A histidine in a loop stands out at the edge of this binding site, which is otherwise mostly helical and mixes hydrophobic side chains with serines and positive charges. The target is an anti-sigma factor antagonist from Thalassoglobus, or possibly one domain of it, and the binder is a 76-residue minibinder.

Target sequence: MTLNRSNFFDWKQDGKIHVVTLRVEMLTDEENLEQFDQELASIVESAMPCHMVCDLSSVRYVSSSAIGKFISLHRKMMRTNGQLILCGLQSAVKDILATSHLLKYFHVTDDASQAIKKLK

Starting binder: QSFFNLSSSESKEIFKAARIAFKNAVDEFEEEGDPEDARIFAPILRDIIKEHKGMSSKTLKEFRKLIKRLEKIAKR

Predicted complex (target, then binder):
Amino acid sequence: MTLNRSNFFDWKQDGKIHVVTLRVEMLTDEENLEQFDQELASIVESAMPCHMVCDLSSVRYVSSSAIGKFISLHRKMMRTNGQLILCGLQSAVKDILATSHLLKYFHVTDDASQAIKKLK
Amino acid sequence: QSFFNLSSSESKEIFKAARIAFKNAVDEFEEEGDPEDARIFAPILRDIIKEHKGMSSKTLKEFRKLIKRLEKIAKR
């Protein structure tokens, strides 16, 4: 693909680390969410074992379906000896994850730079 | 400023969303038959129901049901 772009994110590779930077404000649309999930799964499948950083700094809200996709991605990464790190969580998204007890489950950093440092 | 100024109704919606997400994960675990995933997830769900302030009784019942499913998978 001559333009490494998605409707959902920009993607950069740094060795085994894939940095996925979301460009959407809402992860709530069931149809678009399935395409988003398929695109992330394609990255993981092509590059296993790998690490992934998902930068959510543009995201103001996530639905239950989106949370489920991140749980599934986290499990896939663990089973393939990689790590998923989420970063840039806005307060509303952080509150959702904290209330659902998922903030302890996910690996979270303030920004992508800190996430990359943890993975190197 | 407080990050946990959520209303009772907002908390209910979050727990309902979490239940759906975890149900989908448990469905996957049952299809794959992998006990290791069930052993990792069961304590997470137990922690959720320990701190069930704002969770409806229906949602709490559904979480208990998911834990029972995980316990069965973990015995495989």
């Amino acid at each position: 693909m001559t333009l490494n772009r998605s409707n959902f994110f920009d993607w950069k590779q740094d060795g085994k680390i894939h940095v996925v930077t979301l460009r959407v404000e809402m992860l709530t649309d069931e149809e678009n969410l399935e395409q988003f999930d398929q695109e992330l799964a394609s990255i993981v499948e092509s590059a296993m074992p790998c690490h992934m950083v998902c930068d959510l700094s543009s995201v103001r809200y996530v639905s239950s379906s989106a949370i489920g996709k991140f749980i599934s991605l986290h499990r896939k990464m663990m089973r393939t000896n990689g790590q998923l790190i989420l970063c840039g969580l806005q307060s509303a998204v952080k509150d959702i994850l904290a209330t659902s007890h998922l903030l302890k489950y996910f690996h979270v950093t303030d920004d992508a730079s800190q996430a990359i440092k943890k993975l190197k | 400023q407080s990050f946990f100024n959520l209303s009772s109704s907002e908390s209910k919606e979050i727990f309902k969303a979490a239940r759906i997400a975890f149900k989908n994960a448990v469905d996957e675990f049952e299809e794959e038959g992998d006990p290791e995933d069930a052993r990792i997830f069961a304590p997470i769900l137990r922690d959720i129901i320990k701190e069930h302030k704002g969770m409806s009784s229906k949602t709490l019942k559904e979480f208990r049901k998911l834990i029972k499913r995980l316990e069965k998978i973990a015995k495989r």

All structures here are computed, and every gain or loss in binding is a prediction, not a measurement. Below, numbered positions belong to the binder, while names such as H101 belong to the target unless stated otherwise.

At the start, the binder's first helix runs past T99, I96, S64, I67 and L102 to R75 and R79. Its second helix lies against R75, I71, Y105 and H101, the loop histidine. Each candidate is made from the best design so far, the parent sequence, and is compared with it.

The first candidate changes I to V at position 14, in the first helix, where the isoleucine rests against I96 and T99. It ranks about the same, and the parent sequence stays. Valine reaches both of those residues, so the extra carbon of isoleucine seems to add little.

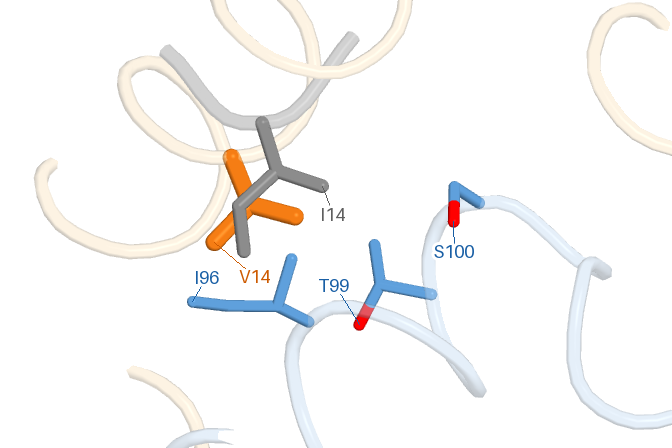
I to V at position 14 beside I96, T99 and S100, with the old side chain in gray, the new one in orange and target residues in blue. These views use one predicted model apiece and draw its polar contacts as dashes; only those that persist from model to model count as bonds in the text.

In the second helix, the isoleucine replaced by I to T at position 48 lies against H101. The modelled interface improves, and this candidate becomes the parent sequence. Threonine keeps that contact and adds a hydrogen bond to the backbone of S100, while the binder's I44 gains contact with K104. A small branched side chain with a hydroxyl probably suits a loop whose backbone offers a polar partner.

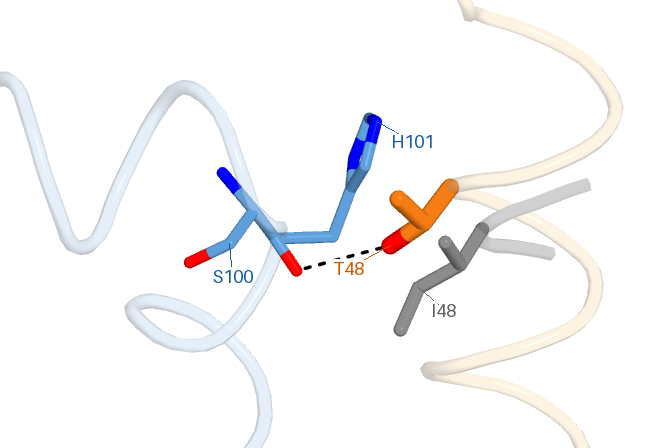
I to T at position 48, with the target's S100 and H101.

Two changes come together next, F to I at position 22 and F to R at position 41. The first ring touches S100 and L102, and the second lies against I71, L102 and Y105. The candidate ranks far worse and has no reliable binding pose. Removing both rings and bringing a charge into a hydrophobic patch plausibly disrupts the center of the interface, though the two effects cannot be separated.

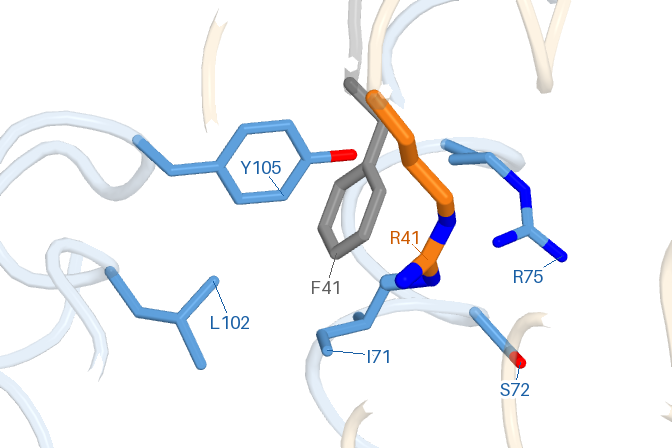
F to R at position 41, with the target's I71, S72, R75, L102 and Y105.

Near the end of the first helix, F to L at position 29 replaces a ring that leans on R75. This is predicted to weaken binding. Leucine still meets R75, but the binder's F41 loses L102 and its D47 no longer lies against H101. A flat ring may support the arginine better and help hold the two binder helices in place.

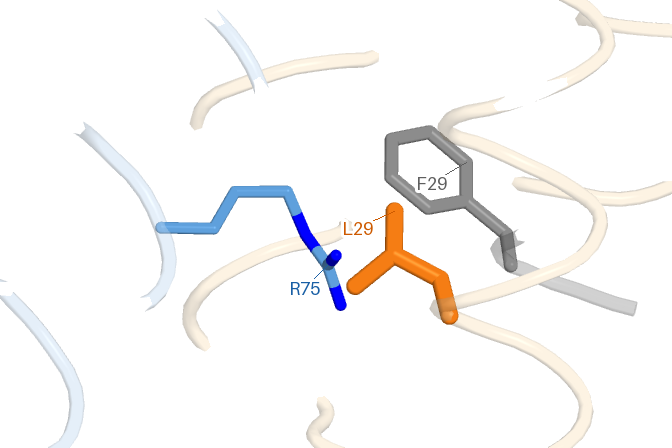
F to L at position 29, next to the target's R75.

The change D to E at position 34 lengthens an acidic loop residue that only grazes R79. The ranking is essentially unchanged, and the parent sequence is retained. Glutamate makes no lasting contact with the target, which suggests that this position contributes little in either form.

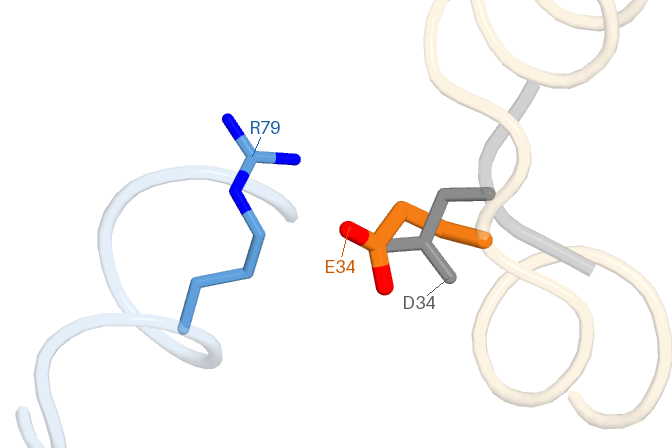
D to E at position 34, shown with the target's R79.

With E to K at position 51, the charge is reversed on a loop residue that sits against H101 and hydrogen bonds to it. The modelled interface deteriorates sharply, and the binder can no longer be placed with confidence. Lysine cannot accept a hydrogen bond as glutamate does, and its positive charge may be unwelcome near the histidine.

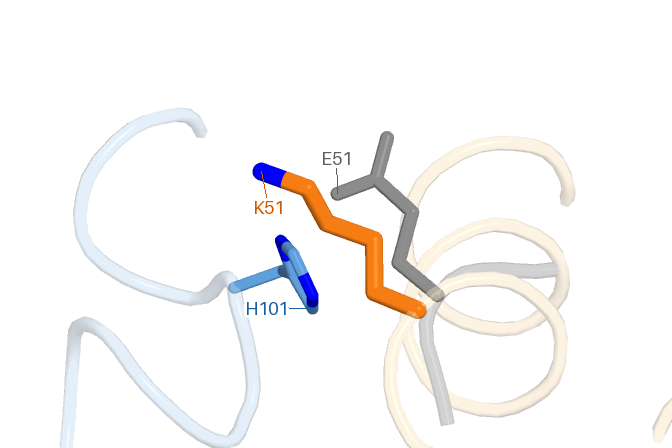
E to K at position 51, beside the target's H101.

Back in the second helix, D to N at position 47 alters an aspartate that touches H101 and K104 and forms a salt bridge with the lysine. The candidate is inferior by the score. Asparagine stays against H101 but loses K104. Since the two side chains are nearly the same size, the missing negative charge is the likely cause.

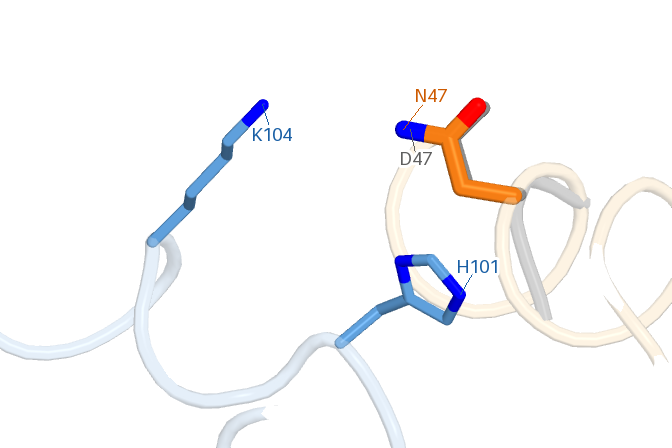
D to N at position 47, with the target's H101 and K104.

The change A to G at position 25 removes a methyl group in the first helix that contacts I71. It is expected to reduce affinity greatly, and no dependable pose emerges. Glycine may leave a gap against I71, and it also makes a helix more flexible. Either could matter this close to the middle of the interface.

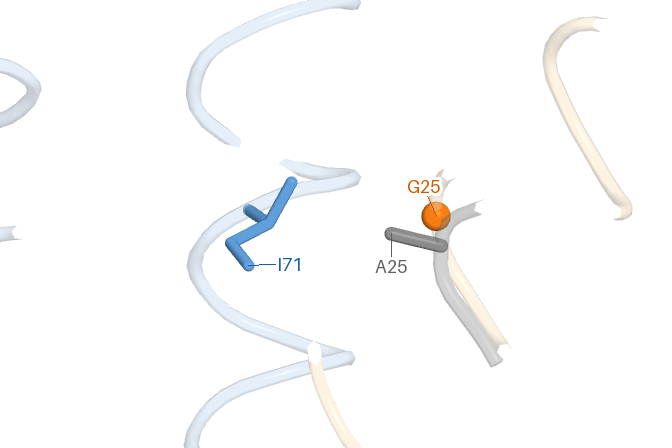
A to G at position 25, opposite the target's I71.

One helical turn earlier, A to D at position 21 replaces an alanine that fits against S64 and I67. This candidate ranks worse, and its placement on the target is uncertain. A carboxylate here would probably have to shed water beside a hydrophobic side chain, in a space that suits something smaller.

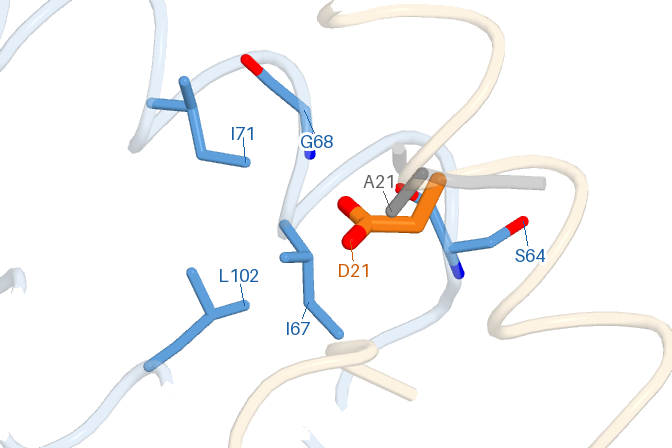
A to D at position 21, laid onto the pose of the parent sequence, with the target's S64, I67, G68, I71 and L102.

Another candidate makes the change D to Y at position 47, where the aspartate touches H101 and pairs with K104. Binding is predicted to weaken, and the complex has no well-defined arrangement. Tyrosine, like asparagine, lacks the charge for a salt bridge, so both results point to a preference for an acid. The bulk of the ring may be a further problem.

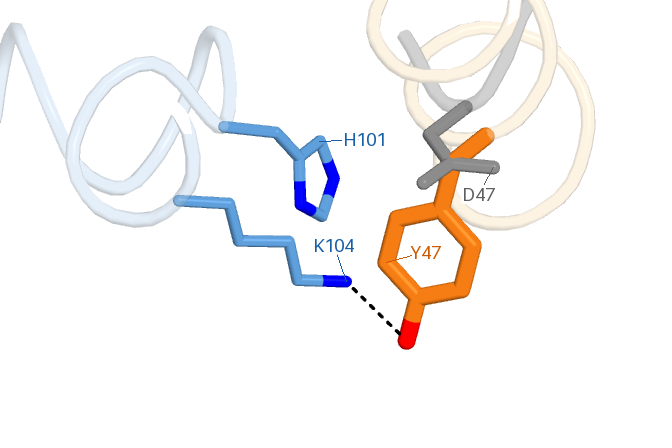
D to Y at position 47, shown with the target's H101 and K104.

In the first helix, A to D at position 17 replaces an alanine that just brushes S64. The score does not distinguish the candidate from the parent sequence, which stays. Aspartate settles against S64 with no evident benefit. This spot appears to have more room, or more access to water, than position 21.

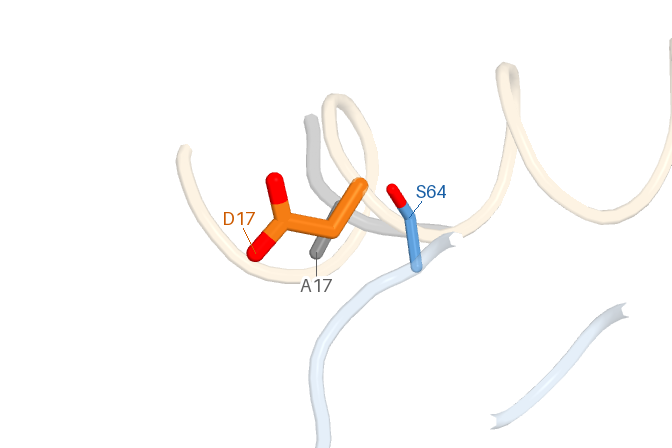
A to D at position 17, next to the target's S64.

The next candidate combines F to L at position 22 with E to Y at position 32. The phenylalanine contacts S100 and L102, and the glutamate forms salt bridges with R75 and R79. The pair ranks much worse and yields no trustworthy pose. Lost ring packing, lost charge pairing or both could be responsible.

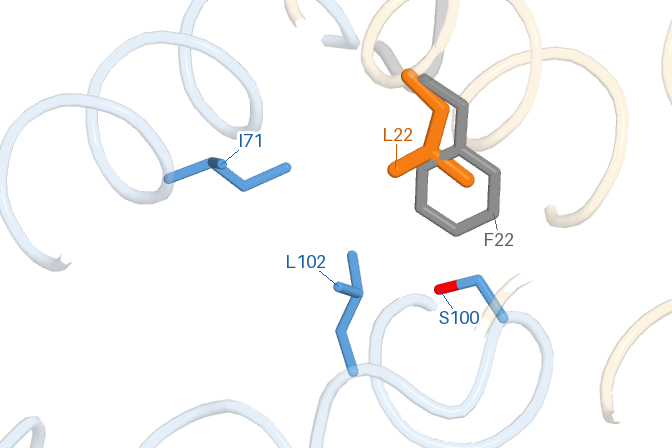
F to L at position 22, laid onto the pose of the parent sequence, with the target's I71, S100 and L102.

The isoleucine replaced by I to Q at position 44 sits in the second helix, among H101, L102, K104 and Y105. The modelled interface deteriorates severely, leaving the binder without a settled position. A branched hydrocarbon can fill the space between these side chains, whereas a flexible polar amide probably fits poorly and lacks hydrogen-bond partners.

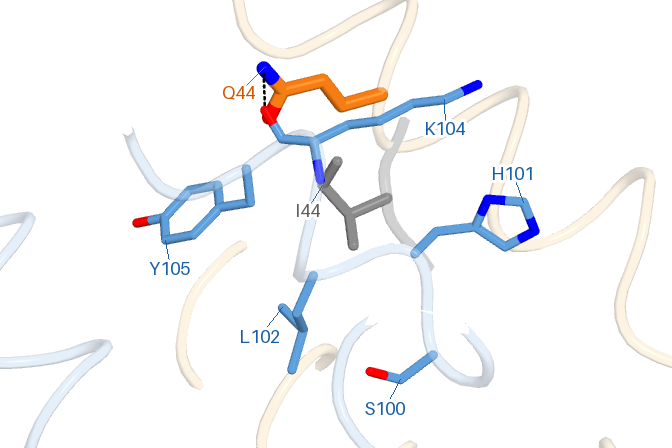
I to Q at position 44, with the target's S100, H101, L102, K104 and Y105.

The change A to I at position 17 revisits the alanine that lightly touches S64. It is expected to enhance affinity greatly, and the candidate becomes the parent sequence. Isoleucine lies against S64 and also reaches I96. Aspartate contacted only the serine and made no difference, so the gain probably comes from extending hydrophobic surface to I96.

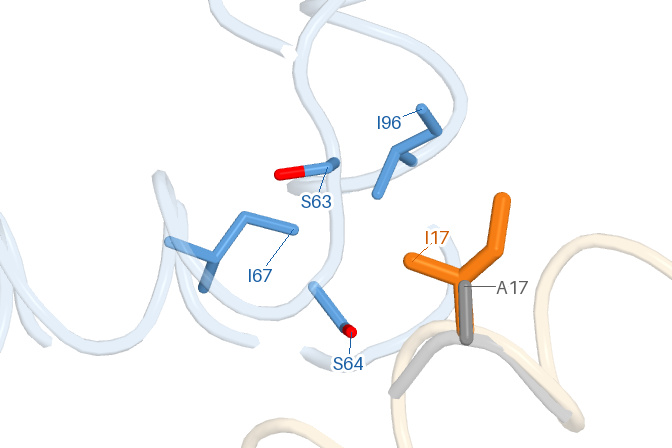
A to I at position 17, with the target's S63, S64, I67 and I96.

Further along that helix, E to L at position 28 removes a glutamate that hydrogen bonds to S72 and forms a salt bridge with R75. The result ranks worse. Leucine touches both residues but can make neither polar bond, which is the likely cost. Elsewhere in the binder, D34 gains a salt bridge with R79, I44 loses K104, and E51 no longer packs against H101.

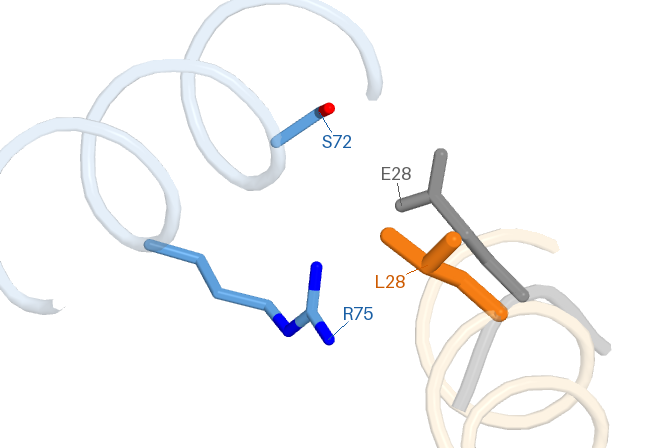
E to L at position 28, beside the target's S72 and R75.

One candidate pairs E to G at position 32 with I to K at position 44. The glutamate bridges to R75 and R79, while the isoleucine contacts H101, L102, K104 and Y105. It is far inferior by the score, and no convincing pose is found. A lysine near K104 in a largely nonpolar space could explain this, consistent with the glutamine result, but the lost salt bridges may also contribute.

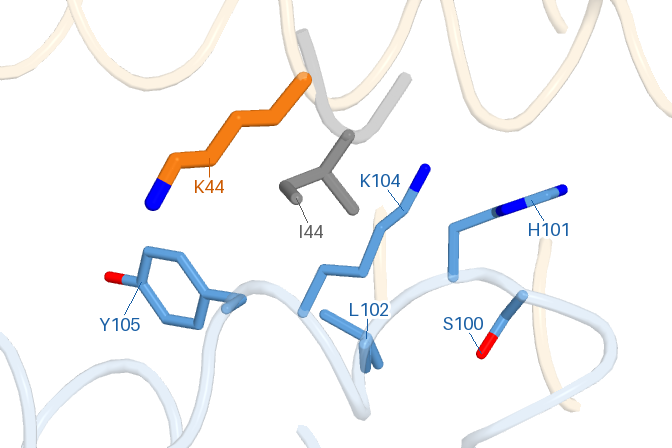
I to K at position 44, laid onto the pose of the parent sequence, with the target's S100, H101, L102, K104 and Y105.

Two changes in the first helix follow, I to G at position 20 and N to L at position 24. The isoleucine rests on S64, and the asparagine has no persistent target contact. Together they are predicted to strengthen binding, and both enter the parent sequence. Glycine scarcely meets S64, while leucine now lies against S65. The binder's I17 trades its packing on S64 for a backbone hydrogen bond to that serine and gains contact with Y61. Less bulk at one spot and more a turn later may seat the helix better, but neither change can be credited alone.

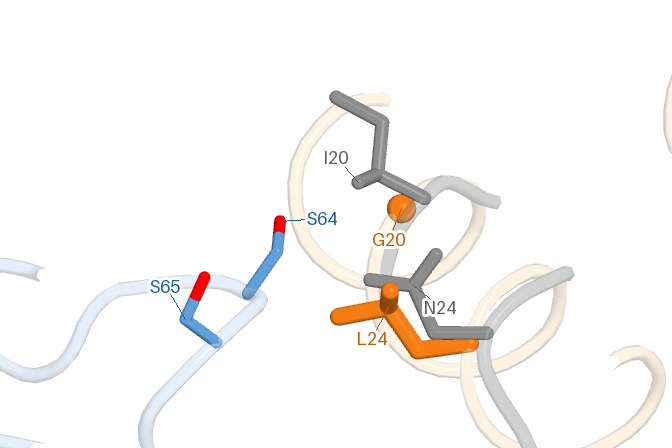
I to G at position 20 and N to L at position 24, with the target's S64 and S65.

The change F to L at position 22 now appears by itself, replacing the ring that contacts S100 and L102. The candidate ranks far worse. Leucine loses L102 and only skims S100. Around it, the binder's A18 gains T99 and S100, its L24 moves from S65 to S64, its L6 loses D95, and its I14 loses T99. The ring seems to fill a space that leucine cannot, and its loss may also account for much of the damage in the earlier pairs that replaced it.

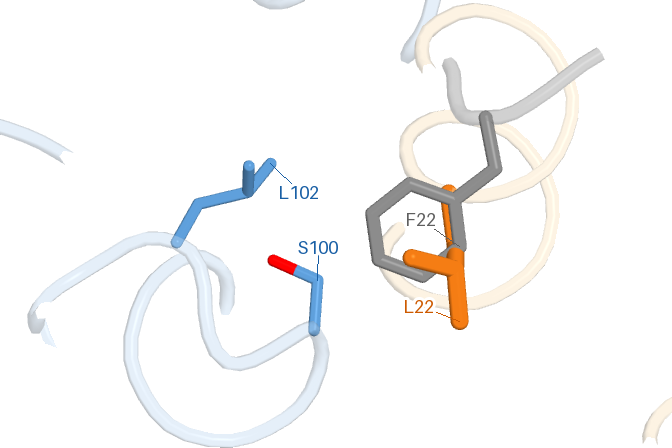
F to L at position 22, with the target's S100 and L102.

Another pair is F to L at position 4, in the binder's opening loop, and I to L at position 67, in its third helix. Neither original residue has a stable contact with the target. The modelled interface holds level, and the parent sequence is kept. Neither leucine engages the target either, as might be expected of conservative changes away from the interface.

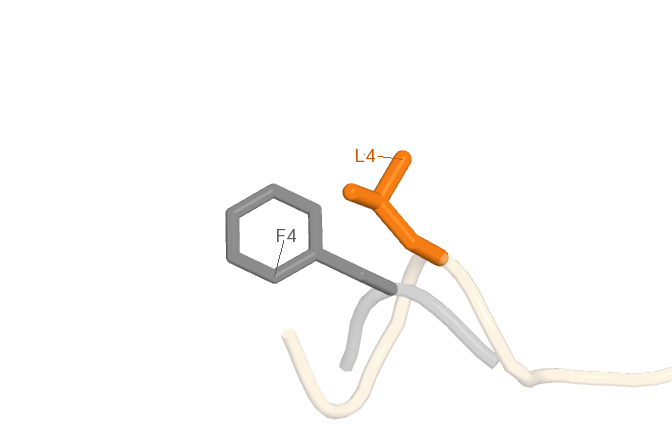
F to L at position 4, with no target residue close enough to be drawn.

The best design overall carries A to I at position 17, I to G at position 20, N to L at position 24 and I to T at position 48. It ranks far better than the starting binder, and its interface is predicted with confidence.

Final binder: QSFFNLSSSESKEIFKIARGAFKLAVDEFEEEGDPEDARIFAPILRDTIKEHKGMSSKTLKEFRKLIKRLEKIAKR

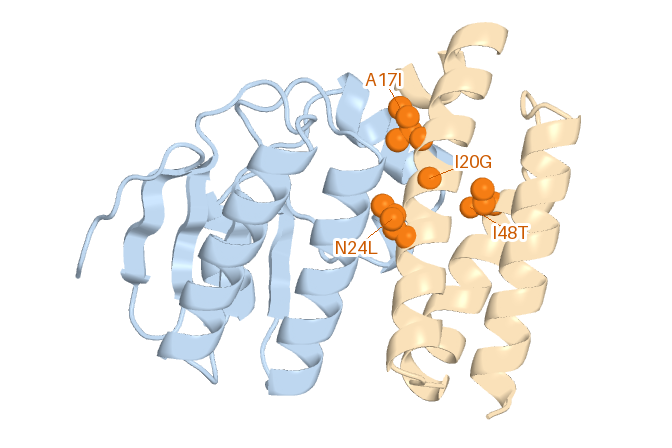
The whole final complex, with the target in pale blue, the binder in pale orange and the side chains that differ from the start as orange spheres.

Against this target, the predictions favor a closely fitted hydrophobic center over I67, I71, L102 and Y105. That means phenylalanine at position 22, a branched nonpolar residue at 44, and alanine at 21 and 25. Phenylalanine at 41 belongs to the same center, although it is never changed alone. Beside it, the largest gain comes from a hydrophobic side chain at 17 that reaches I96, and glycine at 20 with leucine at 24 is favored as a pair.

Around that center, the predictions favor matched polar partners. R75 is best met by an acid at 28 and a ring at 29, with acids at 32 and 37 forming further salt bridges whose separate value is untested. The histidine loop and neighboring K104 call for an acid at 47, threonine at 48 to bond with the S100 backbone, and glutamate at 51 for H101. Positions 4, 14, 34 and 67 tolerate the conservative changes tried. The changes to avoid are shrinking the side chains at 22, 25 or 29, putting a polar or charged group at 21 or 44, and removing or reversing the negative charge at 28, 47 or 51.